A lysine on one helix of the target, a bacterial GIY-YIG domain-containing protein, meets both chains of the antibody Fv studied here. Around it lie glutamates, arginines, tryptophans and a neighbouring strand. All structures and outcomes described below come from model predictions, and none from experiment.

The target sequence is: MQAYVYIMASAPYGTLYTGVTTNLKQRVWQHKSKIDLSCFTARYEVLNLVYYETSQSIQSAIKREKQLKRWRRRWKIELIEKMNLDWRDLYSSI

The starting Fv is: VH: QVQLVESGGNVVQPGRSLRLSCTASGFTFSDHYMHWVRQAPDKGLEWVAIIYLFESNKFYADSVKGRFTISRDNSKDTLYLQMNSLRAEDTAVYYCAKENFGGDGSYAMDVWGQGTTVTVSS VL: DIQMTQSPSTLSASVGDRVTITCRASQSIRNYLAWYQQKPGKAPKLLIYKAKNLASGVPSRFSGSGSGTEFTLTISGLQPDDFATYYCQQDGIKYTFGQGTKVEIK

Backbone model:
């Protein structure tokens, strides 16, 4: 079963949100559609998918997501830029 | 001490397959991105592949895409390179390398193995 | 893909000289640039990461500069131990190396 650890951004070098899901396309669509207006990404317009990793295990993905949430902001920015130097919204490519 | 040891290099004919291994010690292998880099005789360094923390997060140089597969077994602290449909231009010393992770994030290849030699000839 | 071009391909220098090696990226890579040293028959060794930062255990006579598309590695006061080939590398997706610069001691 595939799981995804991902990072959303409001803009290049903007507000970041780290999440985990088993359905990346659906989850990012939910963020973009602001289905839950009380959630962080809707409240702060954090709507662009800028990074993701795919895991074979939801347990491993959850562990990785917790690790990334504790990372310094600068480390997350560098991680994003290794995969996505131009901060493109990856949603159309998934 | 941090150490990487490659093995599995051999002399093989074109079209054949070979599997390289790289055994890690002295660090938490499962926390680091890992690379393969090769160097043909009297040539420069050529990056081959990277694997992130999970099996599904792999990227390859165009020259090997579709023929080589990078993989890892975190329970054995071992990195692999499966090389299929080998060609003469794949002849090289193959290095495994650990991506550094520290106070400045994840960057560069700070520890390298000594290499294993693959020769593809008729 | 981002191409990395080094110059010169080979240089000869004397002990004590100041040596400069240049690396050009075909498009901006910000500061995501590493430098490596390789001696004959040995694995490469990391010298510089993120364009300017000295790796652990590397002598202070080595320094890196640049950002964007133009980068330099400088050896101030060349030593006999510095005879080697030097590679720049774009440190990101595809991880492209330059073709190398061989430094020969006169």

Numbering runs sequentially along each chain rather than following an antibody scheme. Binder residues are marked heavy or light, and all others belong to the target.

The lysine is Lys82, which initially forms salt bridges with heavy Glu99 and light Asp91. Heavy CDR2 lies along the strand from Tyr51 to Ser55, heavy CDR3 reaches Trp71, Arg74 and Trp75, and light CDR1 meets Glu81 and Leu85. Each variant is made from the running best, at first the starting design, and compared with it.

The first variant, heavy Tyr52His/Asn57Tyr, replaces a ring resting on Tyr51 and Glu53 and an amide residue that hydrogen-bonds to the Thr54 backbone. It is a much poorer predicted binder. No reliable pose emerges, so its contacts are unknown, but a smaller ring and a bulky replacement for asparagine could each disturb the fit along the strand.

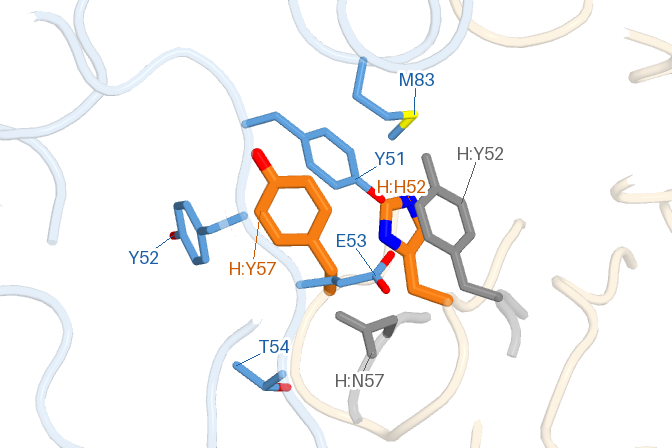
Heavy Tyr52His and Asn57Tyr near target Tyr51, Glu53 and Thr54, with old side chains gray, new ones orange and target residues blue. Dashes in these pictures mark polar contacts in a single prediction; the text counts only contacts that most of the models share.

Heavy Tyr52Asn/Ser106Glu changes the same tyrosine and a serine whose backbone hydrogen-bonds to Lys82. The pair is predicted to diminish binding sharply, and the model cannot place the Fv with confidence. Asparagine may offer too little packing surface, while the added glutamate might be repelled by Glu78 or Glu81.

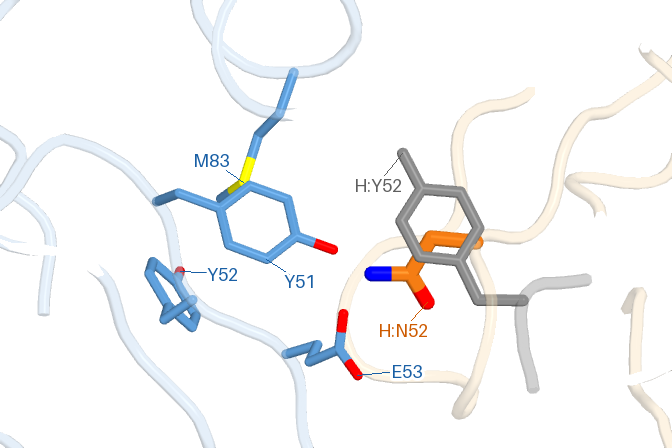
Heavy Tyr52Asn beside target Tyr51, Glu53 and Met83.

In heavy Asn57Ser/Gly105Lys, the partner of the Thr54 backbone changes along with a glycine that grazes Trp75 and Glu78. This variant is far inferior by the score, with an uncertain pose. Serine may be too short to reach the strand, and lysine may not suit the loop's conformation.

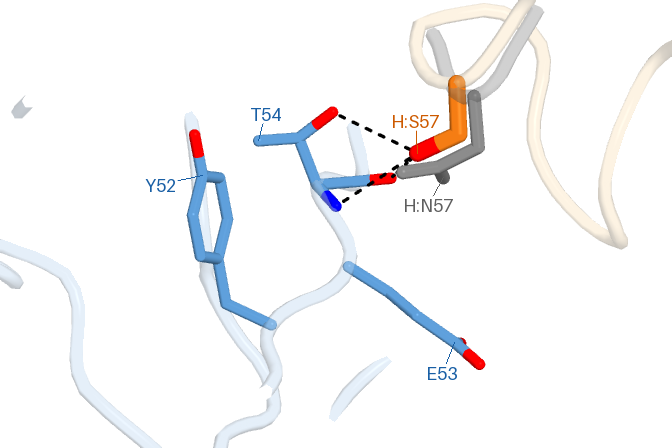
Heavy Asn57Ser beside target Tyr52, Glu53 and Thr54.

Heavy Leu53 lies against Arg64, and heavy Gly102 only brushes Trp75. With heavy Leu53Tyr/Gly102Asn, the Fv is predicted to bind much more weakly. Both substitutions add bulk, so crowding is plausible, though no dependable pose is available to confirm it.

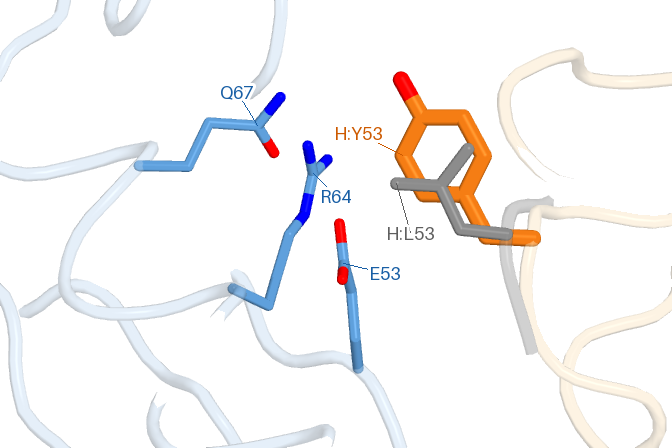
Heavy Leu53Tyr near target Glu53, Arg64 and Gln67.

Heavy Tyr33Arg/Gly102Asn pairs that glycine substitution with a change to a tyrosine that hydrogen-bonds to Glu53 and Arg64 and contacts Leu79. It is predicted to impair binding severely, and the pose is unresolved. Arginine could complement Glu53, but it would also bring positive charge near Arg64 and Lys82.

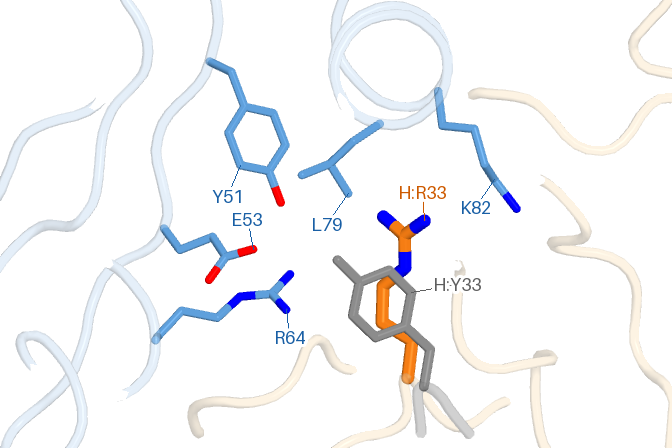
Heavy Tyr33Arg among target Glu53, Arg64, Leu79 and Lys82.

The next variant is heavy Phe54Leu/light Asp91Ser. The phenylalanine covers Thr54, Ser55, Ser60 and Arg64, and the aspartate pairs with Lys82. The result is a far poorer predicted binder that lacks a well-defined pose. Serine cannot form the salt bridge and leucine has no flat aromatic face, so either could be responsible.

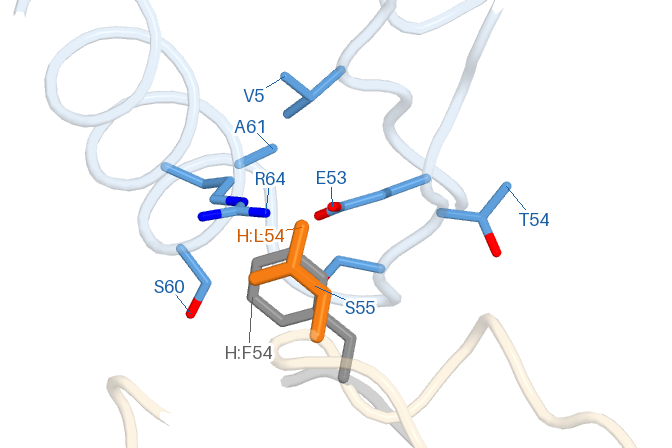
Heavy Phe54Leu near target Thr54, Ser55, Ser60 and Arg64.

Heavy Asn57Asp/light Gly92Ile alters the asparagine on the strand and a glycine at the fringe of Lys82. By the score it is greatly inferior, and its placement is unreliable. Aspartate keeps the shape of asparagine but loses the side-chain hydrogen-bond donor and puts negative charge beside Glu53. Isoleucine may separately strain light CDR3.

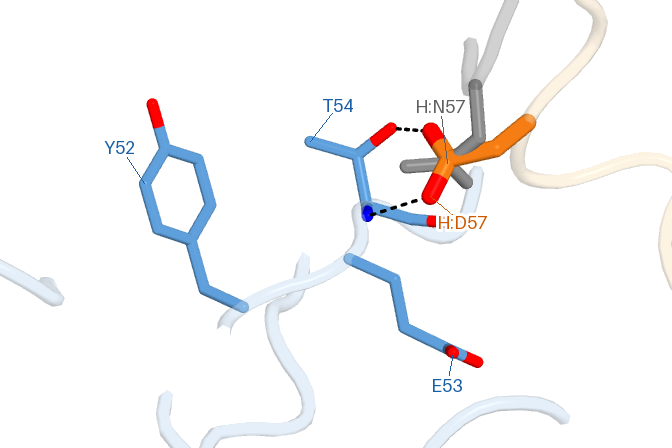
Heavy Asn57Asp next to target Tyr52, Glu53 and Thr54.

Heavy Tyr33His/light Lys50Asn replaces the tyrosine between Glu53 and Arg64 and a lysine that forms a salt bridge with Glu78. Together they are predicted to diminish binding greatly. The model settles on no pose, but histidine has less reach than tyrosine, and asparagine cannot balance the charge of Glu78.

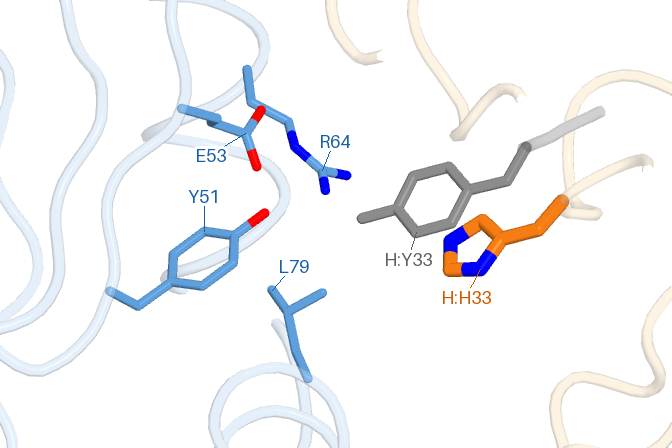
Heavy Tyr33His near target Glu53, Arg64 and Leu79.

Heavy Phe54Leu/Gly103Val changes the ring over Ser60 and Arg64 and a glycine whose backbone hydrogen-bonds to Trp75. The variant is predicted to bind more weakly, with no trustworthy pose. Besides the loss of the ring, branched valine may resist a backbone shape that glycine adopts easily.

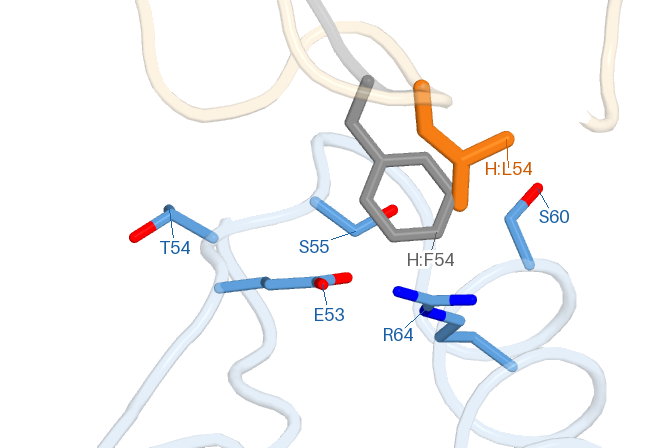
Heavy Phe54Leu, laid onto the earlier design's pose, with target Thr54, Ser55, Ser60 and Arg64.

Heavy Leu53Tyr/Glu55Asp enlarges the leucine on Arg64 and shortens a glutamate that makes only glancing contact with Gln56. It is inferior by the score, and its position on the target is uncertain. Because the acidic substitution is conservative and peripheral, tyrosine is the likelier cause, though it is not tested alone.

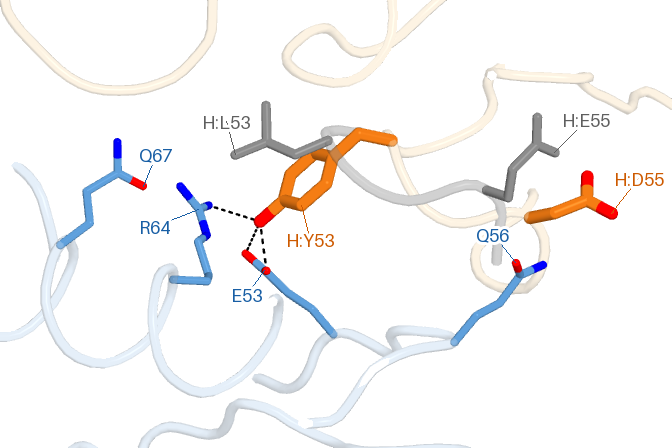
Heavy Leu53Tyr and Glu55Asp near target Glu53, Gln56 and Arg64.

Heavy Phe54Leu/Phe101Tyr changes two phenylalanines, the first by Ser60 and Arg64 and the second against Trp71 and Trp75. The combination is predicted to impair binding and yields no convincing pose. A hydroxyl may be unwelcome beside the tryptophans, or the lost ring at heavy 54 may suffice to explain the result.

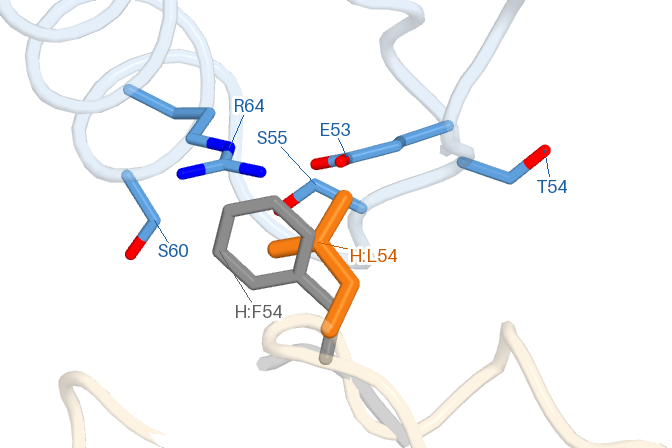
Heavy Phe54Leu, superimposed on the earlier design's pose, near target Thr54, Ser60 and Arg64.

Heavy Tyr52Trp/Tyr107Trp enlarges the ring on Tyr51 and Glu53 and another that scarcely reaches Lys82. This variant is a much better predicted binder and becomes the running best. Heavy Trp52 keeps the strand contacts and extends to Met83, while heavy Trp107 lies against Glu78 and Lys82 and hydrogen-bonds to Glu78. Heavy Tyr33 loses its hydrogen bond to Arg64. The broader indole rings probably fill space that tyrosine leaves open, with the one at heavy 107 also supplying a donor for the glutamate. Their separate contributions are unknown.

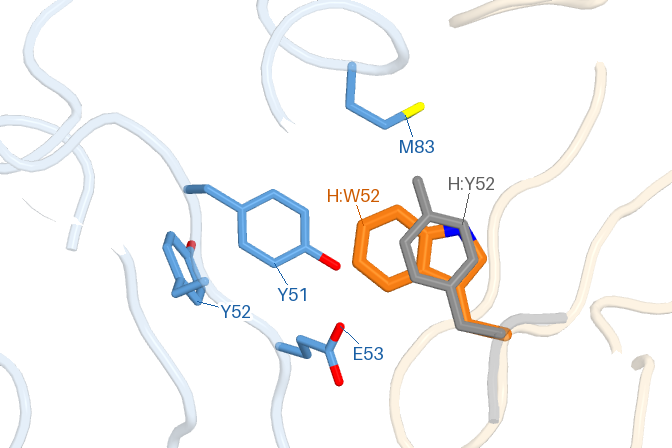
Heavy Tyr52Trp beside target Tyr51, Glu53 and Met83.

On this background, heavy Leu53Trp/Phe59Tyr replaces the leucine on Arg64 and a phenylalanine that contacts Met83. It is predicted to bind far more weakly. Heavy Trp53 touches Glu53 as well as Arg64, but heavy Tyr59 makes no stable contact. Light Ile93 loses its backbone hydrogen bond with Lys82, and light Lys50 sits near the like-charged Arg74. The extra bulk or the new hydroxyl may shift the Fv enough to outweigh the added packing.

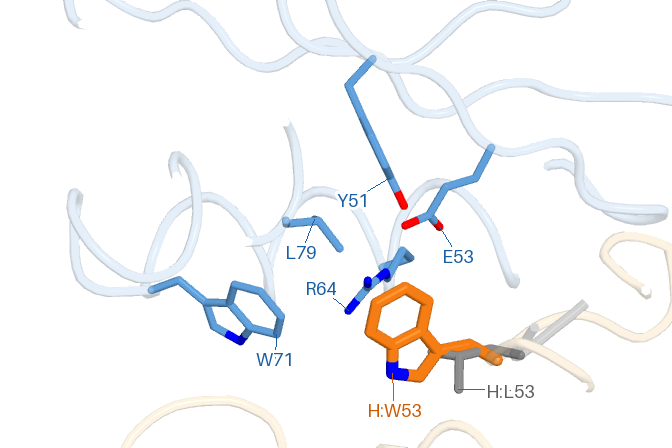
Heavy Leu53Trp near target Glu53, Arg64 and Trp71.

Heavy Phe54Tyr/light Ile93Phe modifies the ring spanning Thr54, Ser55, Ser60 and Arg64, and an isoleucine that touches Met83 and shares a backbone hydrogen bond with Lys82. The variant is far inferior by the score. Heavy Tyr54 gains a hydrogen bond to the Ser60 backbone but leaves Arg64, and light Phe93 keeps the backbone bond but loses Met83. Light Lys50 again approaches Arg74. New hydrogen bonds, including those from heavy Ser56 and Asn57 to Thr54, apparently fail to compensate for the lost packing.

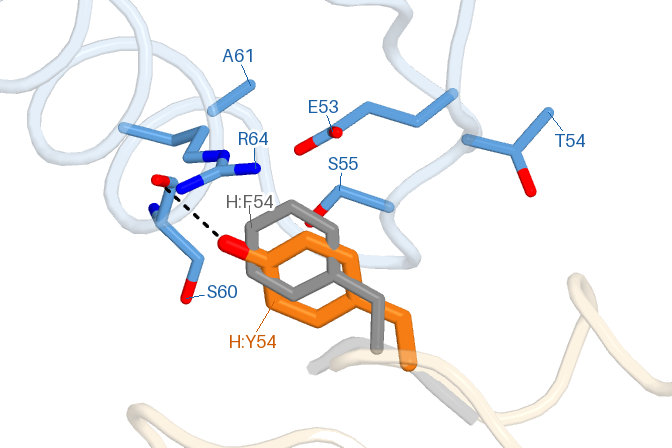
Heavy Phe54Tyr among target Thr54, Ser55, Ser60 and Arg64.

In the running best, heavy Tyr33 and light Tyr95 both rest on Lys82. Heavy Tyr33Thr/light Tyr95Asp is predicted to diminish binding. Neither new residue holds a steady target contact, and heavy Trp52 gains Lys82 while it and heavy Phe59 lose Met83. Heavy Asn57 adds hydrogen bonds along the strand. The rings probably shelter the hydrocarbon part of the lysine, a role that short polar side chains cannot fill even when their charge is complementary.

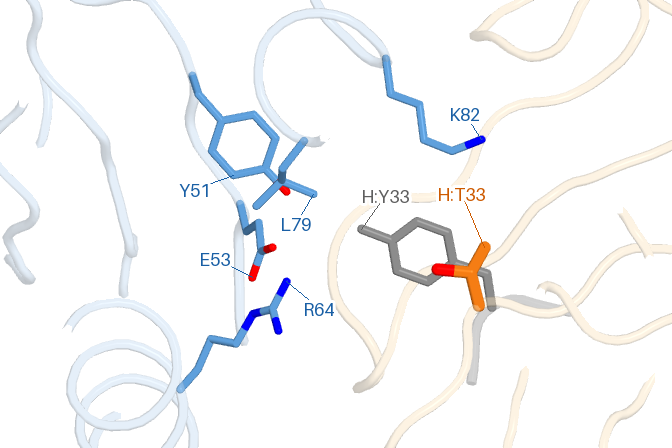
Heavy Tyr33Thr near target Glu53, Leu79 and Lys82.

Heavy Phe101Ile/light Ser28Ala changes a ring that now lies against Trp71 and Leu79 and a serine at the edge of Leu85. The pair is predicted to improve binding and is carried forward into the running best. Heavy Ile101 retains only Trp71, and light Ala28 remains peripheral. The backbone of light Asp91 gains a hydrogen bond to Lys82, while heavy Tyr33 loses contact with that lysine. A smaller hydrophobic side chain may let the loops settle more comfortably, but the contacts do not clearly explain the gain.

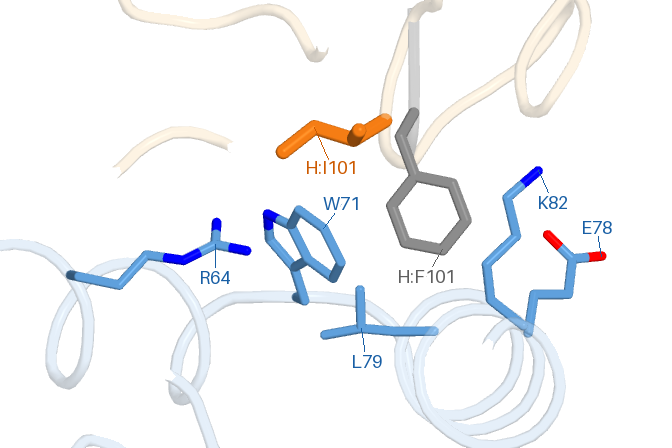
Heavy Phe101Ile near target Trp71, Leu79 and Lys82.

Heavy Leu53Ala/Phe54Leu shrinks two neighbours that both contact Arg64, the phenylalanine also covering Thr54, Ser55 and Ser60. The variant is a poorer predicted binder. Heavy Ala53 hardly reaches Arg64, whereas heavy Leu54 preserves the ring's partners and adds Glu53. Heavy Tyr33 gains hydrogen bonds to Tyr51 and Glu53, and heavy Glu55 to Ser55. Thinner packing around Arg64 is a plausible cause. Every variant containing heavy Leu54 ranks lower, although each carries another substitution.

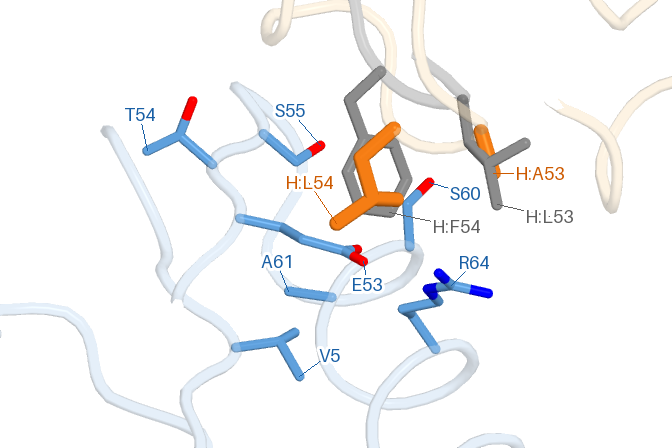
Heavy Leu53Ala and Phe54Leu near target Glu53, Thr54, Ser60 and Arg64.

Light Gly92Trp/Tyr95Gln replaces a glycine that skims Lys82 and a tyrosine that lies against it. These substitutions are predicted to impair binding heavily. Light Trp92 reaches Lys82 and Leu85, but light Gln95 makes little contact with the lysine, and light Arg30 loses its hydrogen bond to the Leu85 backbone. The indole may displace that arginine, while glutamine probably leaves Lys82 less well covered.

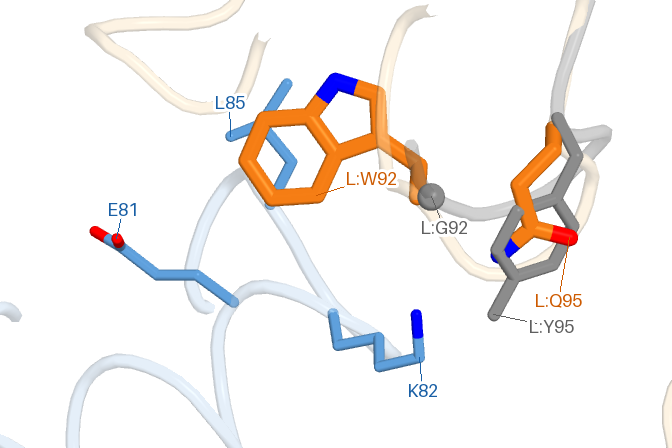
Light Gly92Trp and Tyr95Gln near target Glu81, Lys82 and Leu85.

The best design overall carries heavy Tyr52Trp/Phe101Ile/Tyr107Trp and light Ser28Ala. It is predicted to bind much more tightly than the starting Fv, and its modelled interface has moderate confidence.

Its sequence is: VH: QVQLVESGGNVVQPGRSLRLSCTASGFTFSDHYMHWVRQAPDKGLEWVAIIWLFESNKFYADSVKGRFTISRDNSKDTLYLQMNSLRAEDTAVYYCAKENIGGDGSWAMDVWGQGTTVTVSS VL: DIQMTQSPSTLSASVGDRVTITCRASQAIRNYLAWYQQKPGKAPKLLIYKAKNLASGVPSRFSGSGSGTEFTLTISGLQPDDFATYYCQQDGIKYTFGQGTKVEIK

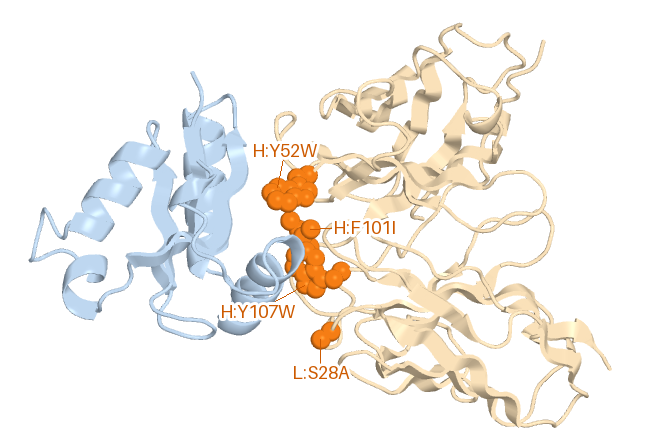
The whole final complex, with the target pale blue, the binder pale orange and side chains that differ from the start shown as orange spheres.

For this target, the predictions favor surrounding Lys82 with both aromatic surface and polar partners: tryptophan at heavy 107, which also bonds to Glu78, tyrosine at light 95, glutamate at heavy 99, and the backbone of light 91 and 93. On the strand side they favor tryptophan at heavy 52 to span Tyr51, Glu53 and Met83, leucine and phenylalanine at heavy 53 and 54 against Arg64, and asparagine at heavy 57 for the Thr54 backbone. Isoleucine suits heavy 101 beside Trp71 and light 93 beside Met83. The best design also retains the charge pairs of heavy Asp104 with Arg74, light Lys50 with Glu78, and light Arg30 with Glu81, where light Tyr32 adds a hydrogen bond.

The predictions disfavor small polar replacements for the rings at heavy 33, heavy 52 and light 95, resizing heavy 53, changing heavy 54 or 57, removing salt-bridge partners, and adding side chains at the CDR3 glycines. Since all substitutions come in pairs, these preferences are inferences, and they are least certain where no reliable pose is obtained.